# Mutating an antibody Fv against 4a-hydroxytetrahydrobiopterin dehydratase

Target, bacterial 4a-hydroxytetrahydrobiopterin dehydratase: MTSLNEKTCIPCQGGFPPLPMDEKIQLKDQLDPRWSFTNDKKRLSLELACDKFNQPMAIANEIAKVADEQWHHPDLFISFGKLKVDLWTHKIDDLVESDFIFASKIDQILKSHKL

Starting Fv, numbered sequentially along each chain: VH: QVQLQQSDAELVKPGASVKISCKASGYTLTRPDLHWVKQKPEQGLEWIGYIDPGDGDTKYNEKFKGKATLTADKSSSTAYMQLNSLTSEDSAVYFCKMQGSGYWGQGTTLTVSS VL: DIVMTQSQKFMSTSLGNRVSVTCKASQNVLNVVAWFQQKPGQSPKTLIYSASERYSGVPDRFTGSGSGTDFTLTINNVQSEDLAEYFCQQAYTPELTFGGGTKLEIK

Predicted starting complex, target first:
């Protein structure tokens, strides 16, 4: 019943198996279509064109707050006019539901910035 | 399994209004945004607009501003599109689709006939 | 608005052949392109997302390629059930836009 962006990320713990491929695809369908699978569907990546340097930095700061609240941390790449976000669960070098939950929270941040 | 079920075909007179429904099953109607698409024979697919079912935010193709009104009822997992001031040009099949492109409704045929 | 152009409205081929359907975006849309198949009287069915990823249950003979502005759907070993219309779509912006469609005939 709960939408993906309303769920809470489960902290990365050893022993969680990677999601099956069909489940990865179903969860990705709930994300902004600008998210891509990378690394043989073991990572999610989002690349955004932004305004100047301030916009990508402002979005990154909001992401940082969510990352600490959820204890789930993406890789962020910021340059002039660009934000890139990479998400995966490092302990298993693959994707679990928490990666998709976090991506959906990023989608809400982007919507508030009209991106 | 996720499915989008649309309301039945409509036959209406010019000048009337119609409300087409799109009910999600398999999960709640949430983010991503729900889109509406028009298809006339031989004219392809035309984007009407979207609605965010979480907060009701909408965006419309300029061609459909004033023609279409999108709403959603989160509690029933149902989205609606109202079409106003119908003319024969509004006769088409209308689809709802989820963002992420995996799920399309079955379509609702609207016939506007005098 | 981002215009998606499918320059060929009709294509004819024979069973077993290879066909390519092209789609050109008016600006860079990265890889945020999907391809749909629509058979007469049916709703569209997703074949490809993210330019090159096959959707669940889609046969291997469908492949997508391209990035930026130029995209291609390739159908290898064309089967009789592939008689359909094929559309590209960009979702780089929330304002979705579709190609005009390409109808595939099988002789």
């Amino acid at each position: 019943m709960t939408s993906l962006n309303e769920k809470t990320c489960i902290p990365c713990q050893g022993g969680f198996p990677p999601l099956p491929m069909d489940e990865k695809i179903q969860l990705k369908d709930q994300l902004d279509p600008r998210w891509s699978f990378t690394n043989d569907k073991k990572r999610l990546s989002l690349e955004l064109a932004c305004d100047k340097f301030n916009q990508p930095m402002a979005i990154a700061n909001e992401i940082a707050k969510v990352a600490d609240e959820q204890w789930h941390h993406p890789d962020l790449f910021i340059s002039f006019g660009k934000l890139k976000v990479d998400l995966w669960t490092h302990k298993i070098d693959d994707l679990v539901e928490s990666d998709f939950i976090f991506a959906s929270k990023i989608d809400q941040i982007l919507k508030s910035h009209k991106l | 399994q996720v499915q989008l079920q649309q309301s039945d075909a409509e036959l209406v007179k010019p000048g009337a209004s119609v409300k087409i429904s799109c009910k999600a099953s398999g999960y709640t109607l949430t983010r991503p945004d729900l889109h509406w698409v028009k298809q006339k024979p031989e004219q392809g697919l035309e984007w009407i607009g979207y609605i965010d079912p979480g907060d009701g935010d909408t965006k419309y193709n300029e061609k459909f501003k004033g023609k279409a009104t999108l709403t959603a009822d989160k509690s029933s997992s149902t989205a609606y599109m109202q079409l106003n001031s119908l003319t024969s040009e509004d006769s088409a099949v209308y689809f709802c689709k989820m963002q992420g492109s995996g799920y399309w409704g079955q379509g609702t045929t609207l016939t506007v006939s005098s | 608005d981002i215009v998606m152009t499918q320059s060929q409205k009709f294509m004819s081929t024979s069973l077993g052949n290879r066909v390519s359907v092209t789609c050109k975006a008016s600006q860079n849309v990265l890889n945020v392109v999907a391809w749909f198949q629509q058979k007469p009287g049916q709703s569209p069915k997703t074949l490809i997302y993210s330019a090159s990823e096959r959707y669940s249950g889609v046969p291997d003979r469908f492949t997508g390629s391209g990035s930026g502005t130029d995209f291609t759907l390739t159908i290898n070993n064309v089967q009789s059930e592939d008689l359909a219309e094929y559309f590209c779509q960009q979702a780089y912006t929330p304002e979705l836009t579709f190609g005009g469609g390409t109808k595939l005939e099988i002789k």

All structures and binding outcomes described here were predicted computationally rather than measured.

## 1. Heavy P32H

The first step put histidine in place of heavy Pro32, which rested against target Gln30 from CDR-H1. The mutation was predicted to be very harmful, and the starting design remained the template. No reliable pose emerged; the larger ring may not have fitted, or the loop may have needed proline's rigidity.

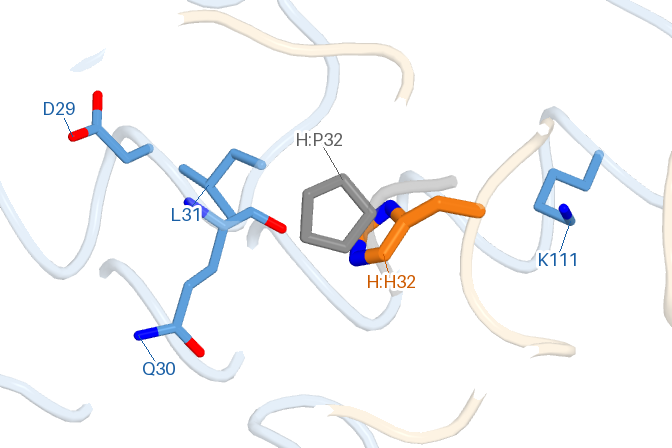
Heavy P32H, with the old side chain in gray, the new one in orange, and target Asp29, Gln30, Leu31 and Lys111 in blue. In every panel, a dashed line is a polar contact in that particular model; the text counts only contacts that most of the models share.

## 2. Heavy G100K

Heavy Gly100 in CDR-H3, which only grazed target Asp29, became lysine. This variant came out far behind in the prediction and was dropped. It could not be placed on the target with confidence. Although lysine can pair with aspartate, there may have been no room for a side chain.

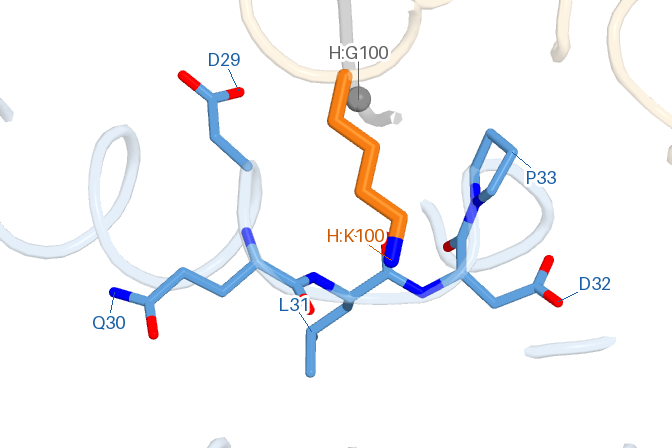
Heavy G100K with the target stretch from Asp29 to Pro33.

## 3. Light Y92R

Arginine replaced light Tyr92, a CDR-L3 residue lying against target Arg34. The change was predicted to weaken binding greatly and was not kept. The pose was uncertain, but trading an aromatic partner of Arg34 for a second positive charge plausibly introduced repulsion.

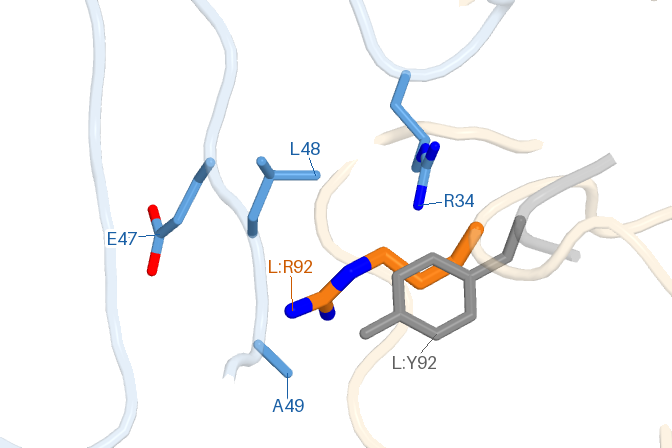
Light Y92R with target Arg34, Glu47, Leu48 and Ala49.

## 4. Heavy P32Q

Heavy Pro32, the neighbor of target Gln30, was changed to glutamine. The variant ranked lower than the template, which stayed in place. Again there was no dependable pose. Flexible glutamine cost less than histidine, but both results suggested that compact, rigid proline suited this position.

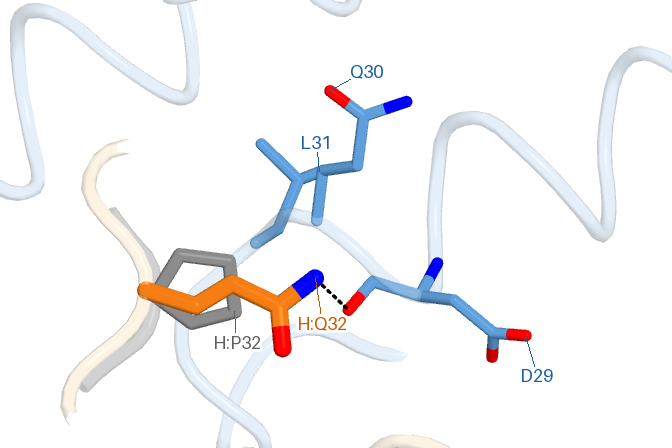
Heavy P32Q with target Asp29, Gln30 and Leu31.

## 5. Light Y55V

Light Tyr55 in CDR-L2, which touched and hydrogen-bonded to target Asp29, was shortened to valine. The mutation was predicted to be harmless, though with no clear gain, and was not adopted. Valine made no lasting target contact and the pose shifted. Heavy Arg31 left the like-charged target Lys111 and engaged target Asp29, perhaps offsetting the loss of the tyrosine and of heavy Gln99's contact with target Pro33.

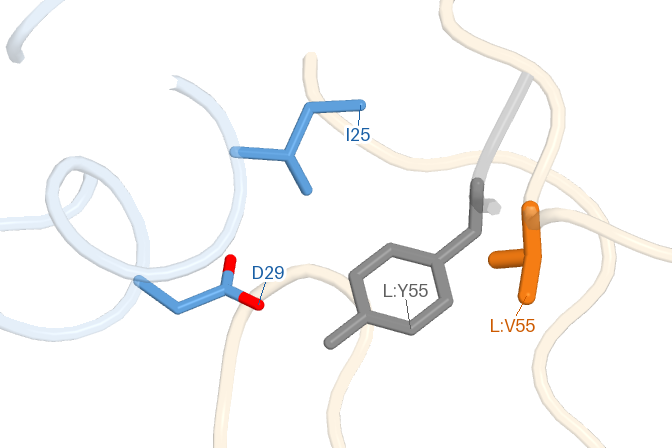
Light Y55V with target Ile25 and Asp29.

## 6. Light V32Y

Light Val32 in CDR-L1 sat against target Pro33 and Arg34 and was enlarged to tyrosine. The resulting Fv was predicted to bind much more weakly and was discarded. No convincing pose was found, possibly because the ring overfilled a space suited to valine.

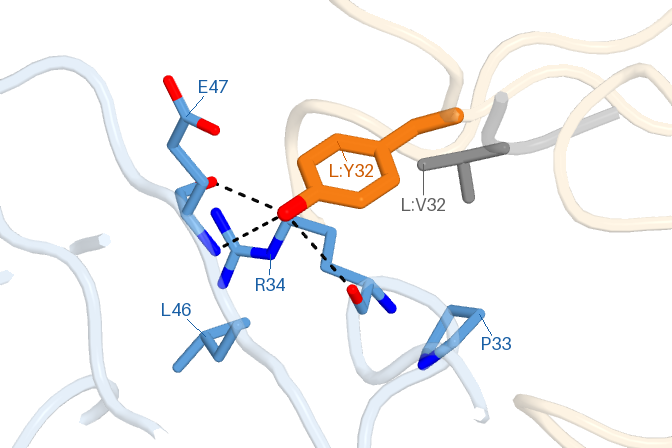
Light V32Y with target Pro33, Arg34, Leu46 and Glu47.

## 7. Heavy G102N

Asparagine was substituted for heavy Gly102, a CDR-H3 residue in faint contact with target Asp29. It came out behind in the prediction, leaving the template unchanged. Without a trustworthy pose the cause stayed open, though the loop may have relied on glycine's small size or backbone freedom.

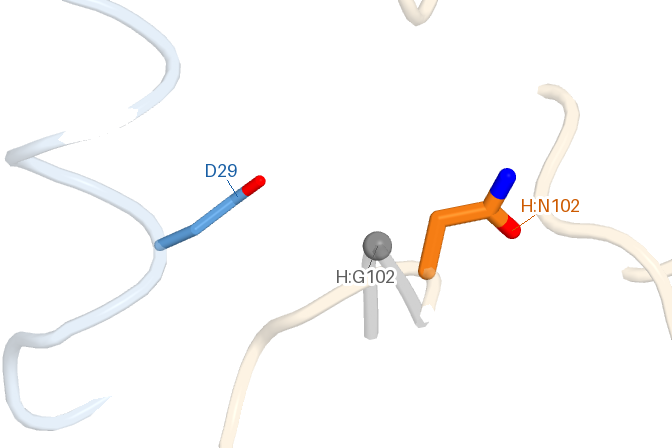
Heavy G102N with target Asp29.

## 8. Heavy S101P

Heavy Ser101, between the two CDR-H3 glycines, had no consistent target contact and was mutated to proline. This was predicted to be helpful, and the variant became the template. Pro101 merely brushed target Asp29, so direct contact hardly explained the gain. Proline may instead have favored a turn that fitted the target.

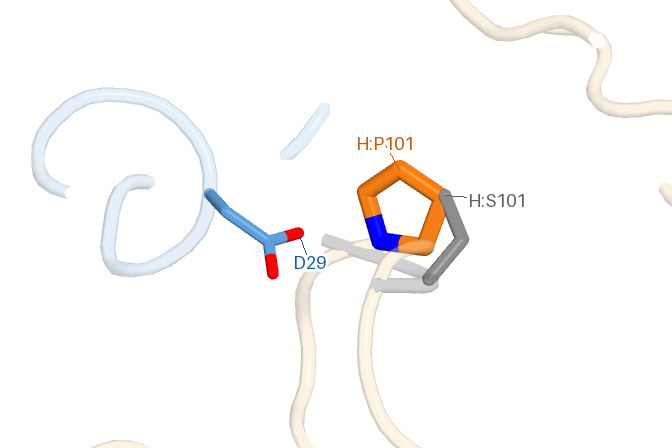
Heavy S101P with target Asp29.

## 9. Heavy R31N

Heavy Arg31 in CDR-H1, which leaned on target Ser3 in this template, became asparagine. The mutation was predicted to strengthen binding and was carried forward. Asn31 lay along target Ser3, Leu4 and Asn5 and hydrogen-bonded to the target backbone at Leu4, Asn5 and Gln30. A short, neutral amide probably matched this exposed backbone better than a long cation. Elsewhere, heavy Val2 and Met98 gained contacts, while light Leu30 and Tyr49 lost some.

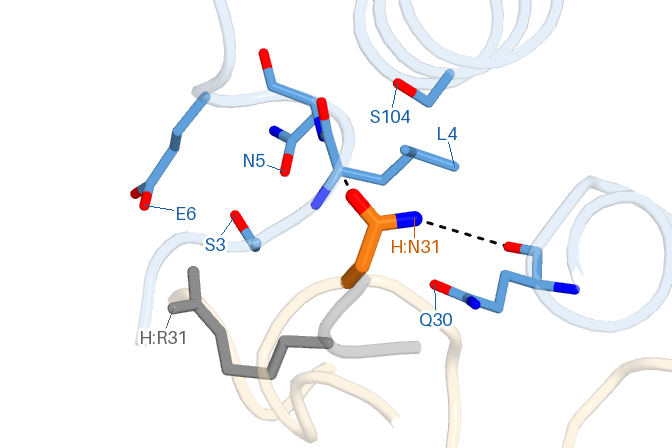
Heavy R31N with target Ser3 to Glu6, Gln30 and Ser104.

## 10. Light N31Y

Light Asn31 in CDR-L1, hydrogen-bonded to target Ser36, was exchanged for tyrosine. The variant ranked far lower and was set aside. Its placement was unreliable, but the much longer tyrosine probably could not reproduce that close polar contact.

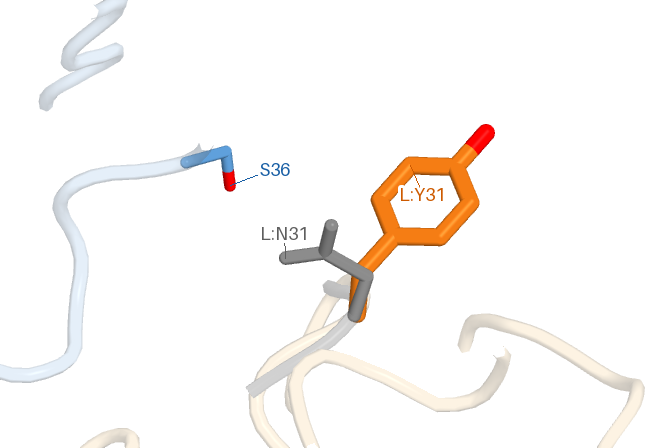
Light N31Y, overlaid on the template's pose, with target Ser36.

## 11. Light P94R

Light Pro94 in CDR-L3, which had no stable contact with the target, was replaced by arginine. This Fv was predicted to bind more tightly and took over as the template. Arg94 reached target Lys111, a meeting of like charges that did not readily explain the improvement. The benefit may have come from their packing, or from adjustments at heavy Asn31, which now hydrogen-bonded to the side chain of target Asn5 instead of its backbone, touched target Gln108 and bonded through its own backbone to Lys111.

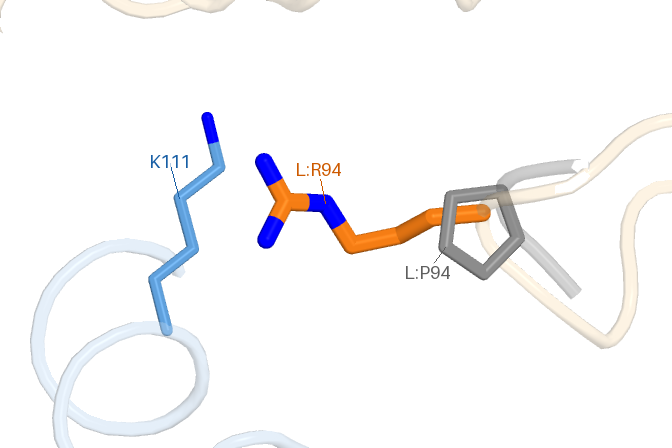
Light P94R with target Lys111.

## 12. Heavy P101D

Heavy Pro101, in marginal contact with target Asp29, was changed to aspartate. The two designs came out about level in the prediction, and proline stayed. Asp101 hydrogen-bonded to Asp29 through its backbone, which may have made up for the lost rigidity. Like proline, aspartate is also common in turns.

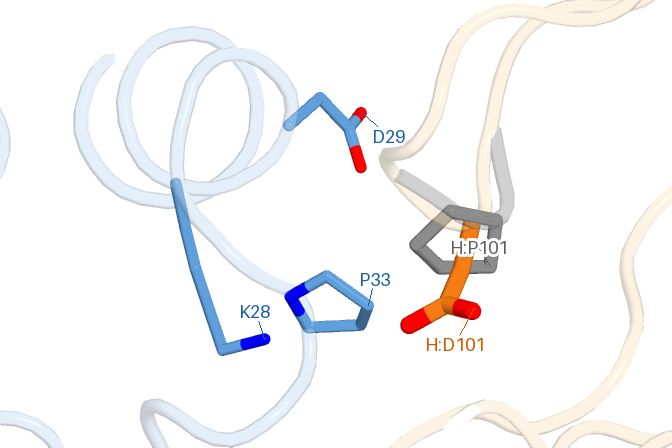
Heavy P101D with target Lys28, Asp29 and Pro33.

## 13. Heavy G100R

By this step heavy Gly100 shared a backbone-to-backbone hydrogen bond with target Asp29, and it was mutated to arginine. The change was predicted to be strongly harmful, so glycine was retained. Arg100 pressed against target Asp29 and Gln30, the pose moved, and heavy Asn31 lost its hydrogen bonds to target Asn5 and Lys111. The added bulk seemed to disturb the interface beyond CDR-H3.

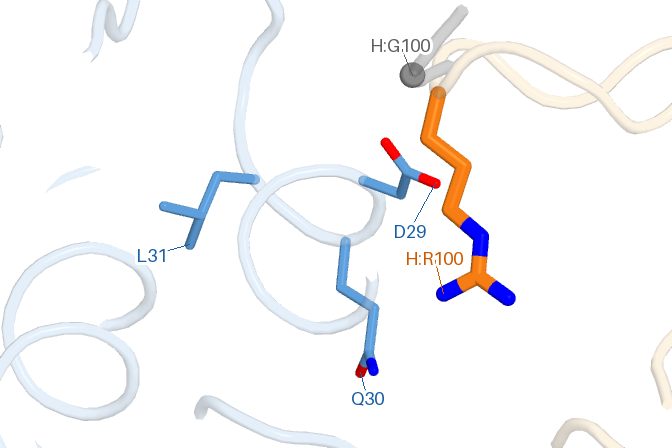
Heavy G100R with target Asp29, Gln30 and Leu31.

## 14. Light Y55V

Valine was tried again at light Tyr55, which now lay against target Ile25 as well as Asp29 and still hydrogen-bonded to the latter. On this template the variant ranked far lower and was rejected. Val55 had no persistent target contact, heavy Gly100 lost its backbone bond to Asp29, and heavy Asn31 lost packing with target Asn5 and Gln108. New contacts by heavy Pro101, light Leu30 and light Tyr92 apparently could not compensate. One possible difference from step 5 was that heavy Arg31 was no longer there to engage Asp29.

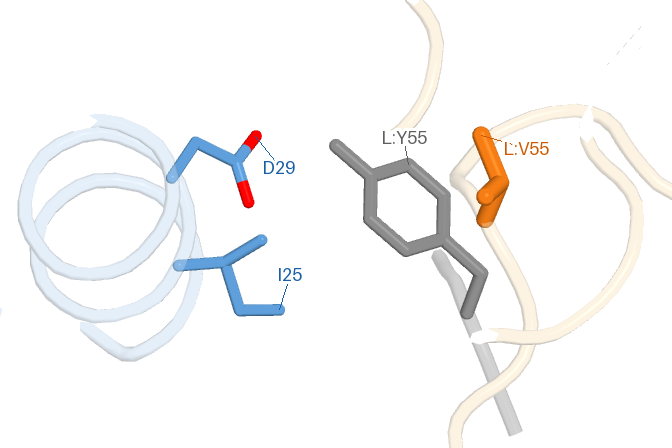
Light Y55V with target Ile25 and Asp29.

## 15. Heavy G100A

Heavy Gly100, with its backbone bond to target Asp29, became alanine. Even this added methyl group was predicted to weaken binding sharply, and the template stood. Ala100 touched Asp29, but heavy Thr28 lost its hydrogen bond to target Met1 and heavy Asn31 let go of target Asn5. Together with lysine and arginine, this pointed to a need for glycine's size or backbone geometry.

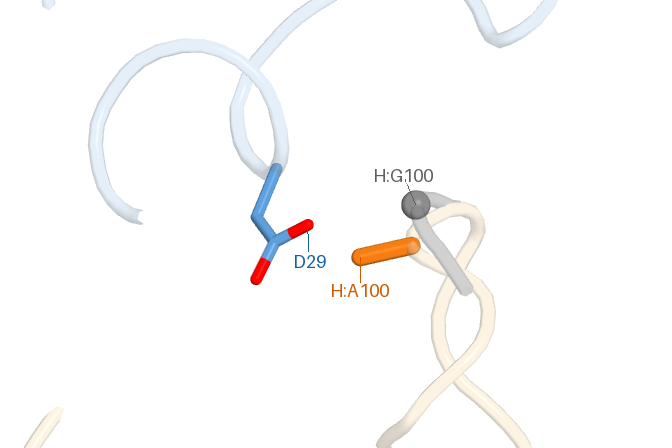
Heavy G100A with target Asp29.

## 16. Heavy P101L

Leucine took the place of heavy Pro101, which skimmed target Asp29. The variant was predicted to bind more weakly and was not retained. Leu101 scarcely reached target Lys28 and Asp29, heavy Gly100 and Gly102 lost their backbone bonds to Asp29, and light Tyr49 parted from target Phe37. Position 101 therefore seemed to act through loop shape, which leucine supported less well than proline or aspartate.

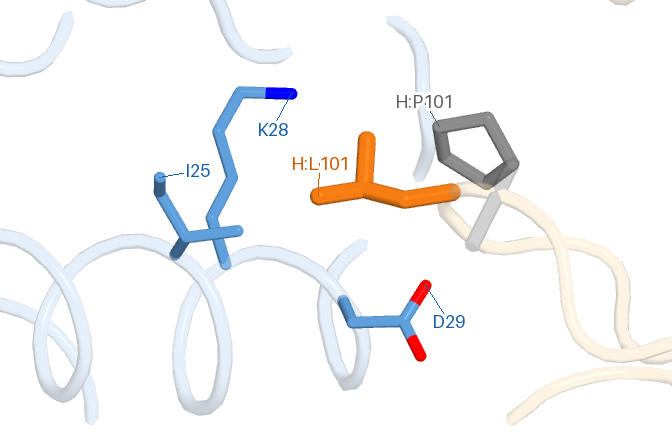
Heavy P101L with target Ile25, Lys28 and Asp29.

## The final design

The best design was the template from step 11, carrying heavy S101P, heavy R31N and light P94R. It came out far ahead of the starting Fv in the prediction, with a confidently modelled interface.

Final sequence: VH: QVQLQQSDAELVKPGASVKISCKASGYTLTNPDLHWVKQKPEQGLEWIGYIDPGDGDTKYNEKFKGKATLTADKSSSTAYMQLNSLTSEDSAVYFCKMQGPGYWGQGTTLTVSS VL: DIVMTQSQKFMSTSLGNRVSVTCKASQNVLNVVAWFQQKPGQSPKTLIYSASERYSGVPDRFTGSGSGTDFTLTINNVQSEDLAEYFCQQAYTRELTFGGGTKLEIK

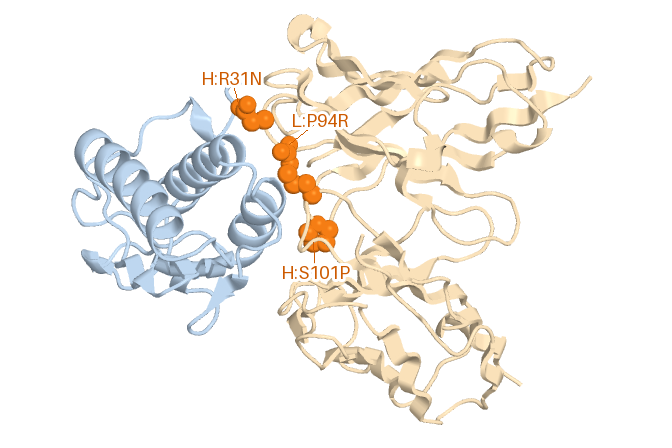
The whole final complex, with the target in pale blue, the Fv in pale orange and the mutated side chains as orange spheres.

## What the target wanted from a binder

The predictions favored close backbone contact around target Asp29, supplied by glycines at heavy 100 and 102 with proline or aspartate between them. Heavy Met98, heavy Tyr103 and light Tyr55 surrounded the same residue, and light Tyr55 mattered greatly in the final template.

In CDR-H1 they favored a short amide at heavy 31, facing the target's N-terminal segment, and proline at heavy 32. Heavy Asp33 and Asp52 formed salt bridges with target Lys111, as did light Glu53 with target Lys41, although none of these was varied. The light chain did best with a small hydrogen-bonding residue at 31 for target Ser36, a compact hydrophobic one at 32 for target Pro33 and Arg34, and tyrosine at 92. Arginine was preferred to proline at light 94 despite the nearby positive charge.

The predictions argued against every side chain tried at heavy 100, against added bulk at heavy 32, heavy 102, light 31 or light 32, and against leucine at heavy 101 or arginine at light 92. They also favored keeping tyrosine at light 55, where valine looked harmless on one template and very harmful on another.